# Antibody variants against a regulatory protein from Alphaproteobacteria

The target is a regulatory protein from Alphaproteobacteria, possibly a single domain of it: MKSFLRICTALAVFAFPSMGWTDVNLLMAEEPGCSWCARWNAEVGDAYHLTDEGRTAPLQRFDLHDGPPDGVTLKSGIYFTPTFVLVKDGVELSRIEGYPGEDFFWGFLARMLENAGLPAGEPTQDNG

The starting antibody Fv, with heavy (HC) and light (LC) chains each numbered sequentially: VH: QVQLVQSGAEVKKPGSSVKVSCKASGGTLNDYFVHWVRQAPGQGLEWMGGIVPIIGIADYNQRFKGRVTITADESTSTAYMELSSLRSEDTAVYYCARDAGPYTQPFLLAYWGQGTLVTVSS VL: DIVMTQTPLSLSVTPGQPASISCRSSQSLLYSNGKYVLHWYLQKPGQSPQLLIYFVSNRASGVPDRFSGSGSGTDFTLKISRVEAEDVGVYYCMQGLELRLTFGQGTKLEIK

A model of the two together, with the target as the first chain:
Amino acid sequence: MKSFLRICTALAVFAFPSMGWTDVNLLMAEEPGCSWCARWNAEVGDAYHLTDEGRTAPLQRFDLHDGPPDGVTLKSGIYFTPTFVLVKDGVELSRIEGYPGEDFFWGFLARMLENAGLPAGEPTQDNG
Amino acid sequence: QVQLVQSGAEVKKPGSSVKVSCKASGGTLNDYFVHWVRQAPGQGLEWMGGIVPIIGIADYNQRFKGRVTITADESTSTAYMELSSLRSEDTAVYYCARDAGPYTQPFLLAYWGQGTLVTVSS
Amino acid sequence: DIVMTQTPLSLSVTPGQPASISCRSSQSLLYSNGKYVLHWYLQKPGQSPQLLIYFVSNRASGVPDRFSGSGSGTDFTLKISRVEAEDVGVYYCMQGLELRLTFGQGTKLEIK
């Protein structure tokens, strides 16, 4: 008995790492003497890194007068502080200009993350 | 240019509620602060509260003791103000106003509706 | 709350003469952009309030140059260099620095 050999193309399965959020940041433009920056720091900033939003978009501060971190592309200039800019791979997706209060800040950030395909509170690894 | 069109005048009895609407045309309310301001006859302007429709978050002047509820319908670009437990002192013209820029502090009441007269009488 | 105090509460002016309205806030209205968040509104008889001057000294679209604003810190002034009949109404200052937004009591401008 002779069977015909069928050529099966073996596709190399590359294990691609999941599309990471490692280059997603919330930039905060600040400056010396900014009272509304100080209010944000007191109401939100001290605990920001402990939130699901803060883990999804880690905070990165910069002084307005020094300009944004190297490799960042903004859609427009920043004219006052605080201004928060959601960036992915150095490119601005959206921004919050000013700080109208804690509840409004969280609401805006959640909407920005949702619009970016990064839903607020992306599940983290629970080892806790 | 955005125009804000409010619902018509209402006559209400004490103890009832009123809901005033504010609809944008030629623009949107959705990503702006929308404020409610009232003016009693012969009196000045008093801020009642505001909402950002797209996020559904509102803030209120506590002088109304929780009697005011501000809501919005993003799909129709319409904001609402409901005032409950009406008193004769609530007789006023109620204005909506939209902020100048989206997501912006500081605040600027750039665009105003025509006003809605609410009369509370027994 | 930031308290806004206007003086005078009433002003009667001969046409062509200047007018001046003072507004004082209970605390500085300075924002991080270096601007004072003080706005002026005019409510003409039977109308809604309309924006007149924003951020102390910027005239809204269509506002004649006879209107000017000045001030800093807690003290602000609206001036009309030559009052015209169309300027009658009630003038309000407003702080936009923080919620709860607050207005001055209003200044009624009349032609005598």
């Amino acid at each position: 008995m002779k069977s015909f050999l069928r050529i099966c193309t073996a596709l190399a399965v590359f294990a691609f790492p999941s599309m990471g959020w490692t280059d997603v940041n919330l930039l905060m433009a600040e400056e010396p003497g900014c009272s509304w920056c100080a209010r944000w720091n007191a109401e939100v900033g001290d605990a920001y890194h402990l939130t699901d939003e803060g883990r999804t978009a880690p905070l990165q501060r910069f002084d307005l007068h020094d300009g944004p971190p190297d490799g960042v592309t903004l859609k427009s200039g920043i004219y006052f502080t605080p201004t928060f800019v959601l960036v992915k791979d150095g490119v601005e997706l959206s921004r919050i200009e000013g700080y109208p209060g804690e509840d409004f800040f969280w609401g805006f950030l959640a909407r920005m993350l949702e619009n970016a395909g990064l839903p607020a509170g992306e599940p983290t690894q629970d080892n806790g | 240019q955005v125009q804000l069109v409010q619902s018509g005048a209402e006559v209400k009895k004490p103890g009832s509620s009123v809901k005033v609407s504010c609809k944008a045309s030629g623009g949107t309310l959705n990503d702006y602060f929308v404020h409610w301001v009232r003016q009693a006859p012969g009196q000045g302007l008093e801020w009642m509260g505001g909402i950002v429709p797209i996020i559904g978050i509102a803030d209120y002047n506590q002088r109304f003791k929780g009697r005011v509820t501000i809501t919005a319908d993003e799909s129709t670009s319409t904001a609402y103000m409901e005032l409950s437990s009406l008193r004769s002192e609530d007789t006023a013209v109620y204005y909506c106003a939209r902020d100048a820029g989206p997501y912006t502090q500081p605040f600027l009441l750039a665009y105003w509706g025509q006003g809605t007269l609410v009369t509370v009488s027994s | 709350d930031i308290v806004m105090t206007q003086t005078p509460l009433s002003l009667s002016v001969t046409p062509g003469q200047p007018a001046s309205i003072s507004c004082r806030s209970s605390q500085s209205l300075l924002y991080s952009n270096g601007k004072y968040v003080l706005h002026w509104y005019l409510q003409k008889p039977g109308q809604s309030p309309q924006l007149l001057i924003y951020f102390v000294s910027n005239r809204a679209s269509g506002v004649p140059d006879r209107f000017s604003g000045s001030g800093s810190g807690t003290d602000f002034t609206l001036k009309i260099s030559r009052v015209e009949a169309e300027d009658v109404g009630v003038y309000y200052c407003m702080q936009g620095l923080e919620l709860r937004l607050t207005f001055g009591q209003g200044t009624k401008l009349e032609i005598k």

All structures here are predictions, and every statement about binding is drawn from them rather than from an experiment.

## The heavy-chain loops

Round 1 makes HC Y103F in CDR-H3, which is predicted to leave binding about the same. Tyrosine and phenylalanine both rest against target F108, and in the variant HC F33 reaches that residue too. The two side chains differ only by a hydroxyl, so the ring appears to be what this contact needs. The starting design remains the current lead.

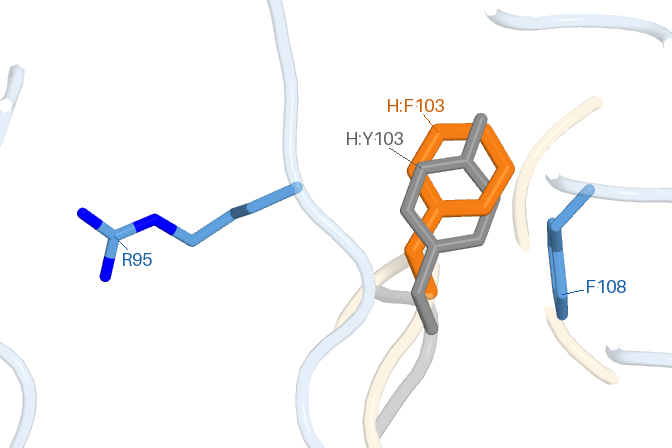
HC Y103F with target R95 and F108, showing the old side chain in gray, the new one in orange and the target's residues in blue. Here and below, any dashes link polar atoms that lie close in one sampled model; some don't hold up in repeat predictions, and the text doesn't count them.

In round 2, the CDR-H2 mutation HC I57F is predicted to impair binding severely. The isoleucine lies against target D103 and F104, both in a helix. The variant cannot be placed reliably, so its contacts are unknown. One possibility is that a rigid ring does not fit where the smaller, branched side chain does.

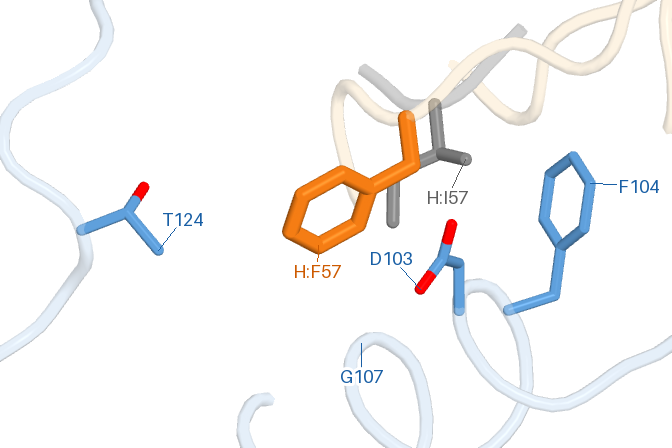
HC I57F with target D103, F104 and G107.

Round 3 tries HC Q105L in CDR-H3, and it is expected to hurt. The glutamine touches target W36 and forms a hydrogen bond with the backbone of target Y99. A leucine side chain cannot make that bond, but the modelled complex is too uncertain to show whether this is the cause.

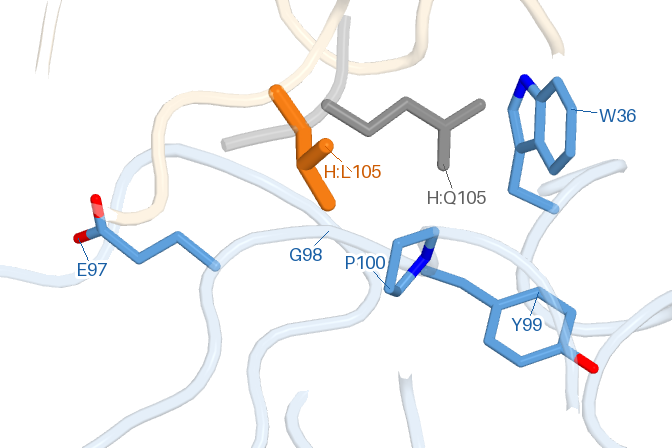
HC Q105L with target W36 and E97 through P100.

HC F33S, in round 4, is predicted to be harmful. This CDR-H1 phenylalanine meets target P100 and F104, two nonpolar rings that suit an aromatic partner. No dependable arrangement emerges for the variant, though a small, polar serine would probably leave much of that surface uncovered.

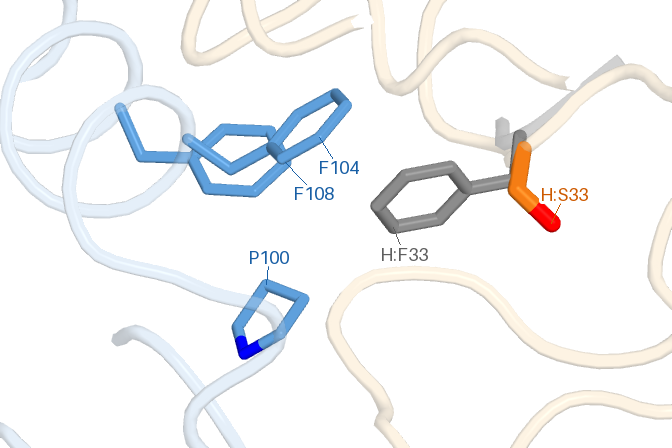
HC F33S with target P100, F104 and F108, the variant overlaid on the earlier design's pose.

## The light chain around target W36

Round 5 introduces LC L97Y in CDR-L3, which is predicted to improve binding greatly. Leucine offers target W36 only nonpolar contact. Tyrosine keeps that contact and adds hydrogen bonds to target S35 and W36, so the benefit plausibly comes from having a ring and a polar tip in one side chain. This variant becomes the current lead.

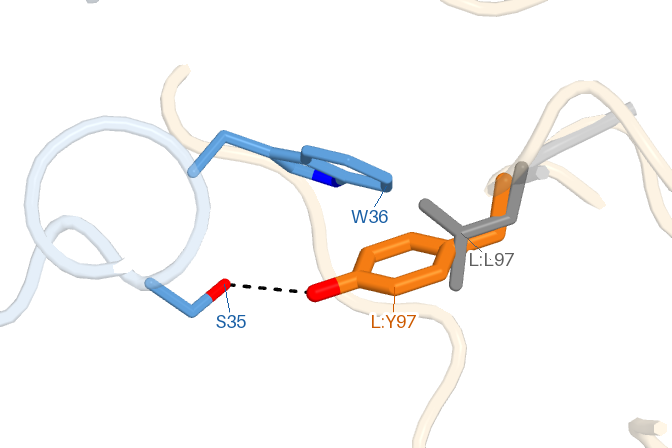
LC L97Y with target S35 and W36.

With LC Y31T in round 6, the antibody is predicted to bind worse. The CDR-L1 tyrosine lies against target W36 and F80, whereas threonine makes no consistent contact. Next door, LC S32 loses its packing against target T81, although LC N33 gains contact with target Y79. Threonine seems too short to reach the two aromatic rings, and the tyrosine stays.

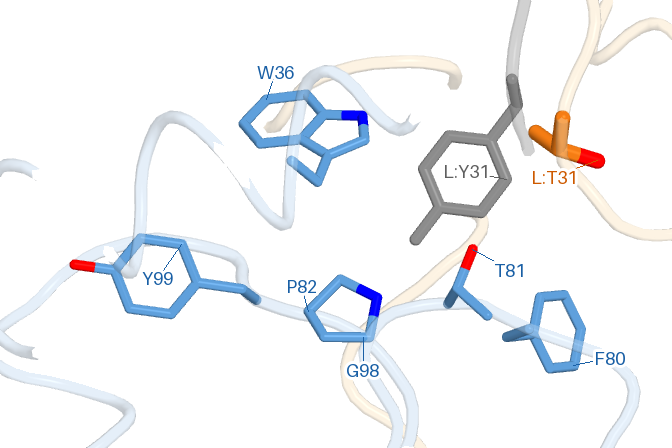
LC Y31T with target W36, F80, T81 and nearby loop residues.

## CDR-H2 and the helical surface of the target

The mutation in round 7, HC I55Y, is expected to hurt badly. In the current lead, the isoleucine fits against target F104, G107, F108 and R111. A glycine in a helix often leaves a shallow hollow between larger neighbours, and tyrosine may be too bulky for the one at target G107. That remains a guess, because the variant's position on the target is unresolved.

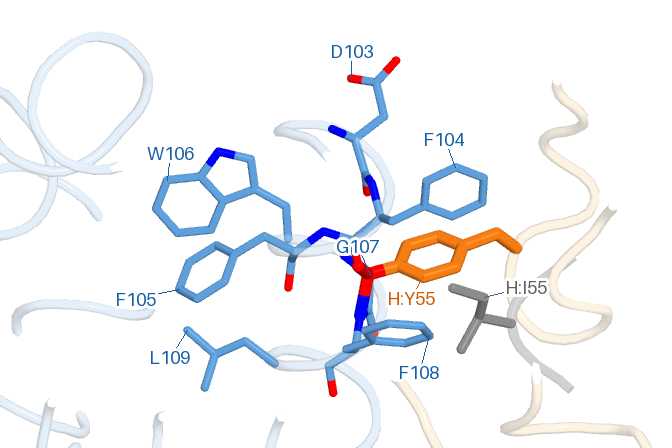
HC I55Y with the target stretch from D103 to L109.

Round 8 tests HC I57N, and this variant is predicted to bind far worse. Isoleucine contacts target D103 and F104, but asparagine keeps only F104. The backbone of HC I54 also loses a hydrogen bond to target R111, while HC F33 gains contact with target F108. Since both a larger aromatic residue and a polar one of similar size fare poorly, HC position 57 appears to need a compact, nonpolar side chain.

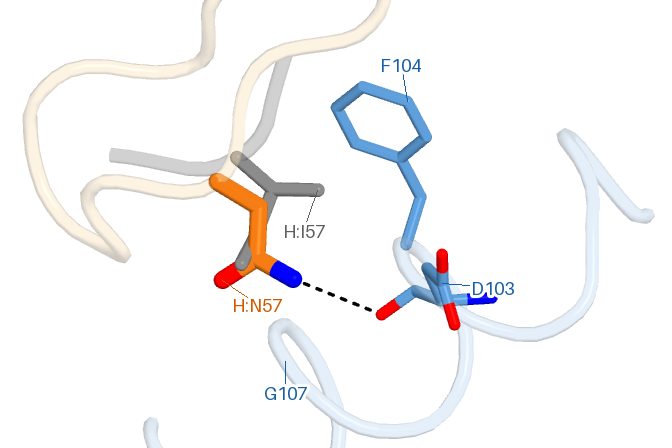
HC I57N with target D103, F104 and G107.

In round 9, HC I55E is predicted to impair binding. Glutamate still touches target G107 and F108 and forms a salt bridge with target R111, but gives up target F104. Elsewhere, HC F33 reaches target F108, and the backbones of HC Y103 and LC N33 gain hydrogen bonds to target E97 and E31, respectively. The cost of putting a charge on a largely nonpolar patch may outweigh these additions. The current lead keeps both isoleucines, HC I55 and HC I57.

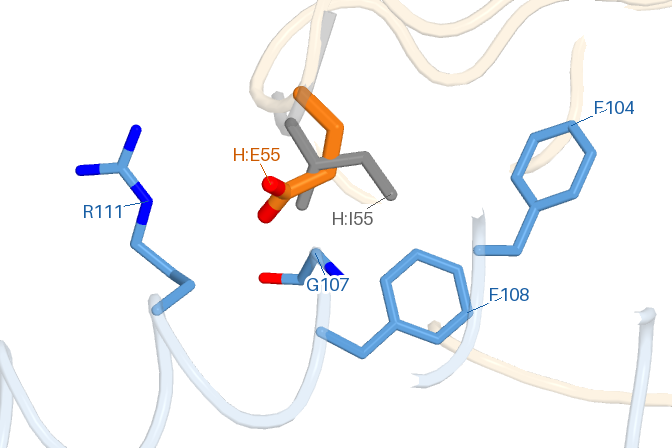
HC I55E with target F104, G107, F108 and R111.

## Contacts with the target's loops

Round 10 places LC S32N in CDR-L1, a mutation predicted to be harmful. Asparagine preserves the serine's packing and hydrogen bonds with target T81, including the bond to its backbone, and also touches target C34. Farther away, HC F33 gains target F108 and the HC I54 backbone loses its bond to target R111. These mixed changes do not clearly explain the result.

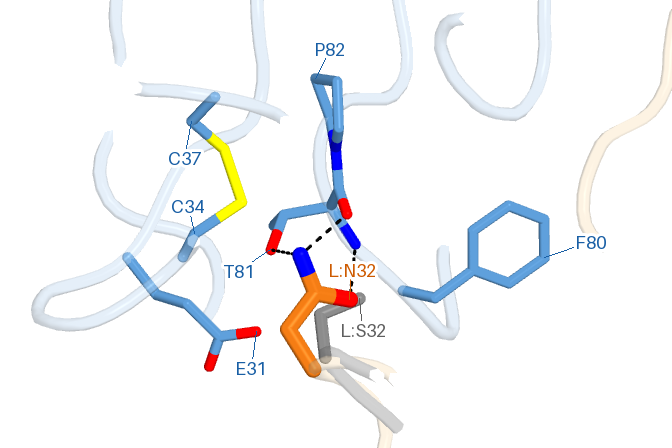
LC S32N with target C34, T81 and their neighbours.

Round 11 applies HC Q105L to the current lead, which now carries LC L97Y, and here it is predicted to be harmless but no improvement. Glutamine contacts target W36 and Y99 and bonds to the Y99 backbone. Leucine instead lies along target E97, G98 and P100, with a backbone-to-backbone hydrogen bond to E97. Meanwhile LC Y31 picks up target G98 and a bond to the target Y99 backbone, and HC F33 reaches target F108.

This rearrangement may make up for the missing amide. The mutation is not kept, but the contrast with round 3 suggests that a substitution's effect can depend on the rest of the binder.

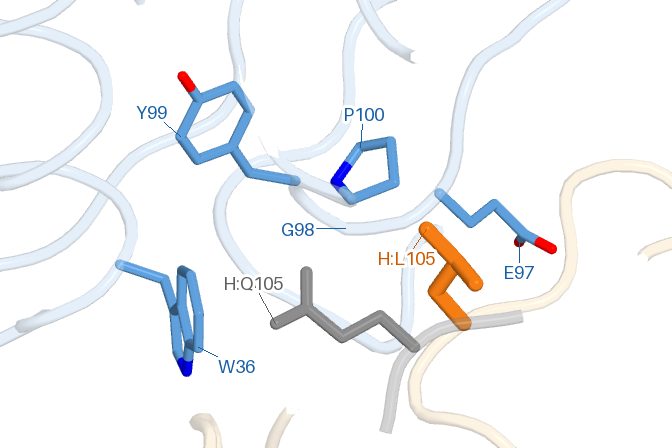
HC Q105L with target W36, E97, G98, Y99 and P100.

HC F33M follows in round 12 and is expected to hurt. Methionine retains the phenylalanine's contact with target F104 but loses target P100. Taken with the serine of round 4, this suggests that being nonpolar is not enough here, and that a broad ring is better able to span both residues.

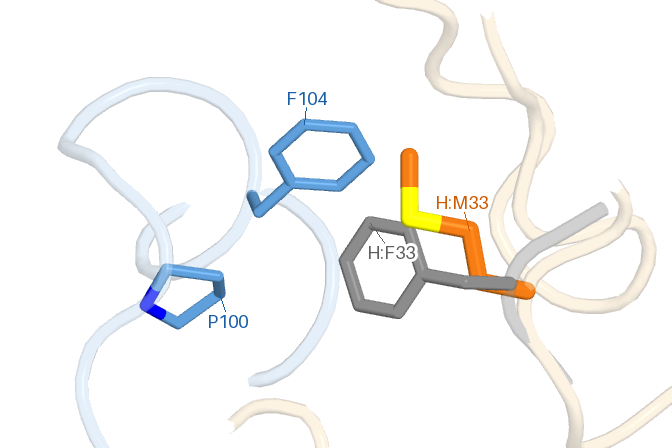
HC F33M with target P100 and F104.

Round 13 makes HC Q105P, and the variant is predicted to bind worse. Proline sits against target G98, Y99 and P100, without the glutamine's contact with target W36 or its bond to the target Y99 backbone. Leucine loses those too in round 11, but gains other hydrogen bonds. Proline gains none, perhaps because it lacks a backbone NH and restricts the shape of the loop.

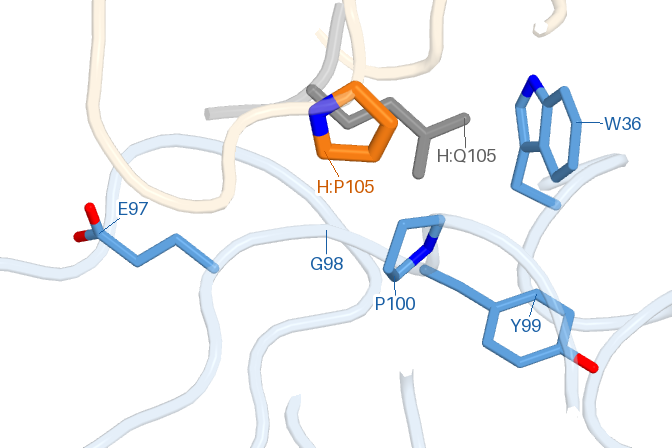
HC Q105P with target W36, G98, Y99 and P100.

In round 14, LC Y31Q is predicted to impair binding. The tyrosine's contacts with target W36 and F80 disappear, and glutamine finds no lasting partner. It is longer than the threonine of round 6 yet also fails to engage, which points to the aromatic ring, more than reach alone, as the useful feature.

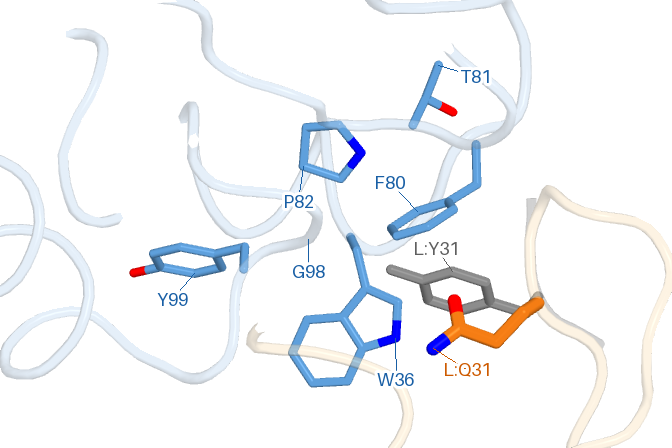
LC Y31Q with target W36, F80, G98 and Y99.

Round 15 tests LC N33P in CDR-L1, and it is expected to help. The asparagine only grazes target Y79 and F80, whereas proline settles against another target loop, at E31, G33 and C34. HC Y103 gains contact with target M112 and a backbone-to-backbone bond with target E97, and HC F33 reaches target F108. Two hydrogen bonds are lost, from HC Q105 to the target Y99 backbone and from LC Y97 to target S35.

Proline may hold CDR-L1 in a shape that seats the whole antibody better. Unlike the proline of round 13, it replaces a side chain that has little contact to lose. The mutation joins LC L97Y in the current lead.

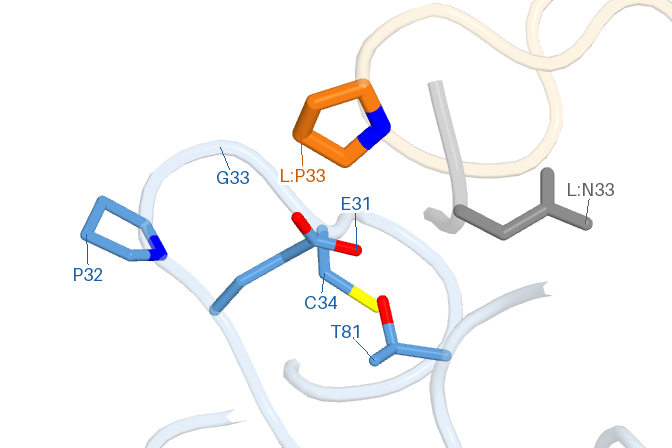
LC N33P with target E31 through C34 and T81, the earlier binder overlaid on the new pose.

## CDR-H2 beside target R111

HC I54S, the mutation in round 16, is predicted to improve binding. In the current lead, isoleucine simply rests against target R111. Serine keeps that contact, and its backbone forms a hydrogen bond with the arginine. Isoleucine makes the same bond in some earlier models, so the smaller, polar residue may just make it easier to form beside a charged group. The mutation is carried forward.

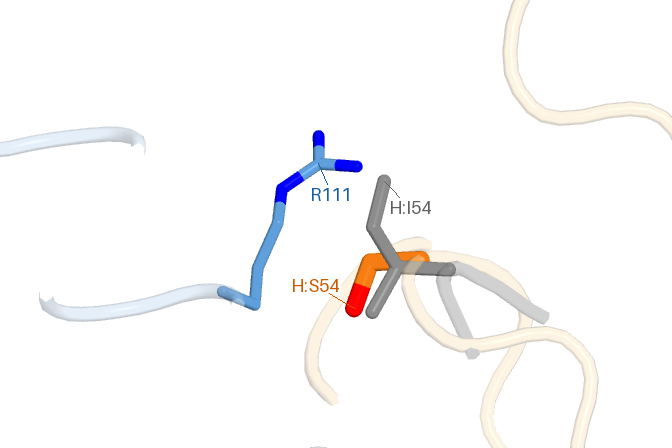
HC I54S with target R111.

Round 17 changes the same position with HC S54N, and predicted binding is essentially unchanged. Asparagine keeps both the contact with target R111 and the backbone hydrogen bond. A bond made by the main chain needs no particular side-chain group, which may be why either small polar residue serves. Serine is retained.

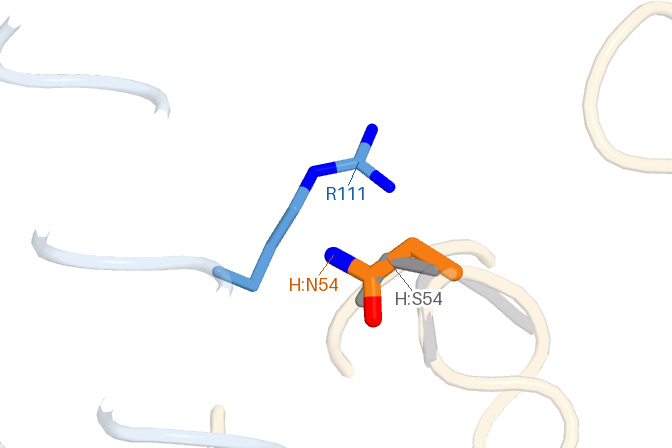
HC S54N with target R111.

## The whole interface

The best design overall is HC I54S + LC N33P + LC L97Y, which is predicted to bind far better than the starting antibody.

Its sequence is: VH: QVQLVQSGAEVKKPGSSVKVSCKASGGTLNDYFVHWVRQAPGQGLEWMGGIVPSIGIADYNQRFKGRVTITADESTSTAYMELSSLRSEDTAVYYCARDAGPYTQPFLLAYWGQGTLVTVSS VL: DIVMTQTPLSLSVTPGQPASISCRSSQSLLYSPGKYVLHWYLQKPGQSPQLLIYFVSNRASGVPDRFSGSGSGTDFTLKISRVEAEDVGVYYCMQGYELRLTFGQGTKLEIK

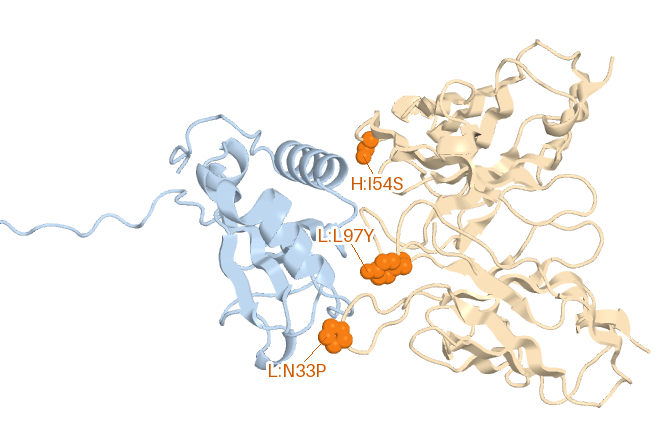
The final complex, with the target in pale blue, the binder in pale orange and the side chains that differ from the start as orange spheres.

On the target surface formed by P100, F104, G107 and F108, the predictions favor closely fitted nonpolar side chains: phenylalanine at HC 33, isoleucine at HC 55 and HC 57, and an aromatic ring at HC 103. Beside target R111, which forms a salt bridge with HC E74, they favor a small polar residue at HC 54, either serine or asparagine.

Around target W36, the models prefer tyrosine at both LC 31 and LC 97, each supplying a ring and a hydrogen bond in the final complex. They also favor serine at LC 32 against target T81, and proline at LC 33 against the target loop from E31 to C34. Glutamine at HC 105 follows the target from E97 to P100, and leucine is tolerated there only in the variant carrying LC L97Y.

The largest predicted penalties come from aromatic bulk at HC 55 or HC 57 and from polar asparagine at HC 57. The predictions also argue against removing the rings at HC 33 and LC 31, and against proline at HC 105. They disfavor asparagine at LC 32 and glutamate at HC 55 as well, even though each makes a new interaction with the target.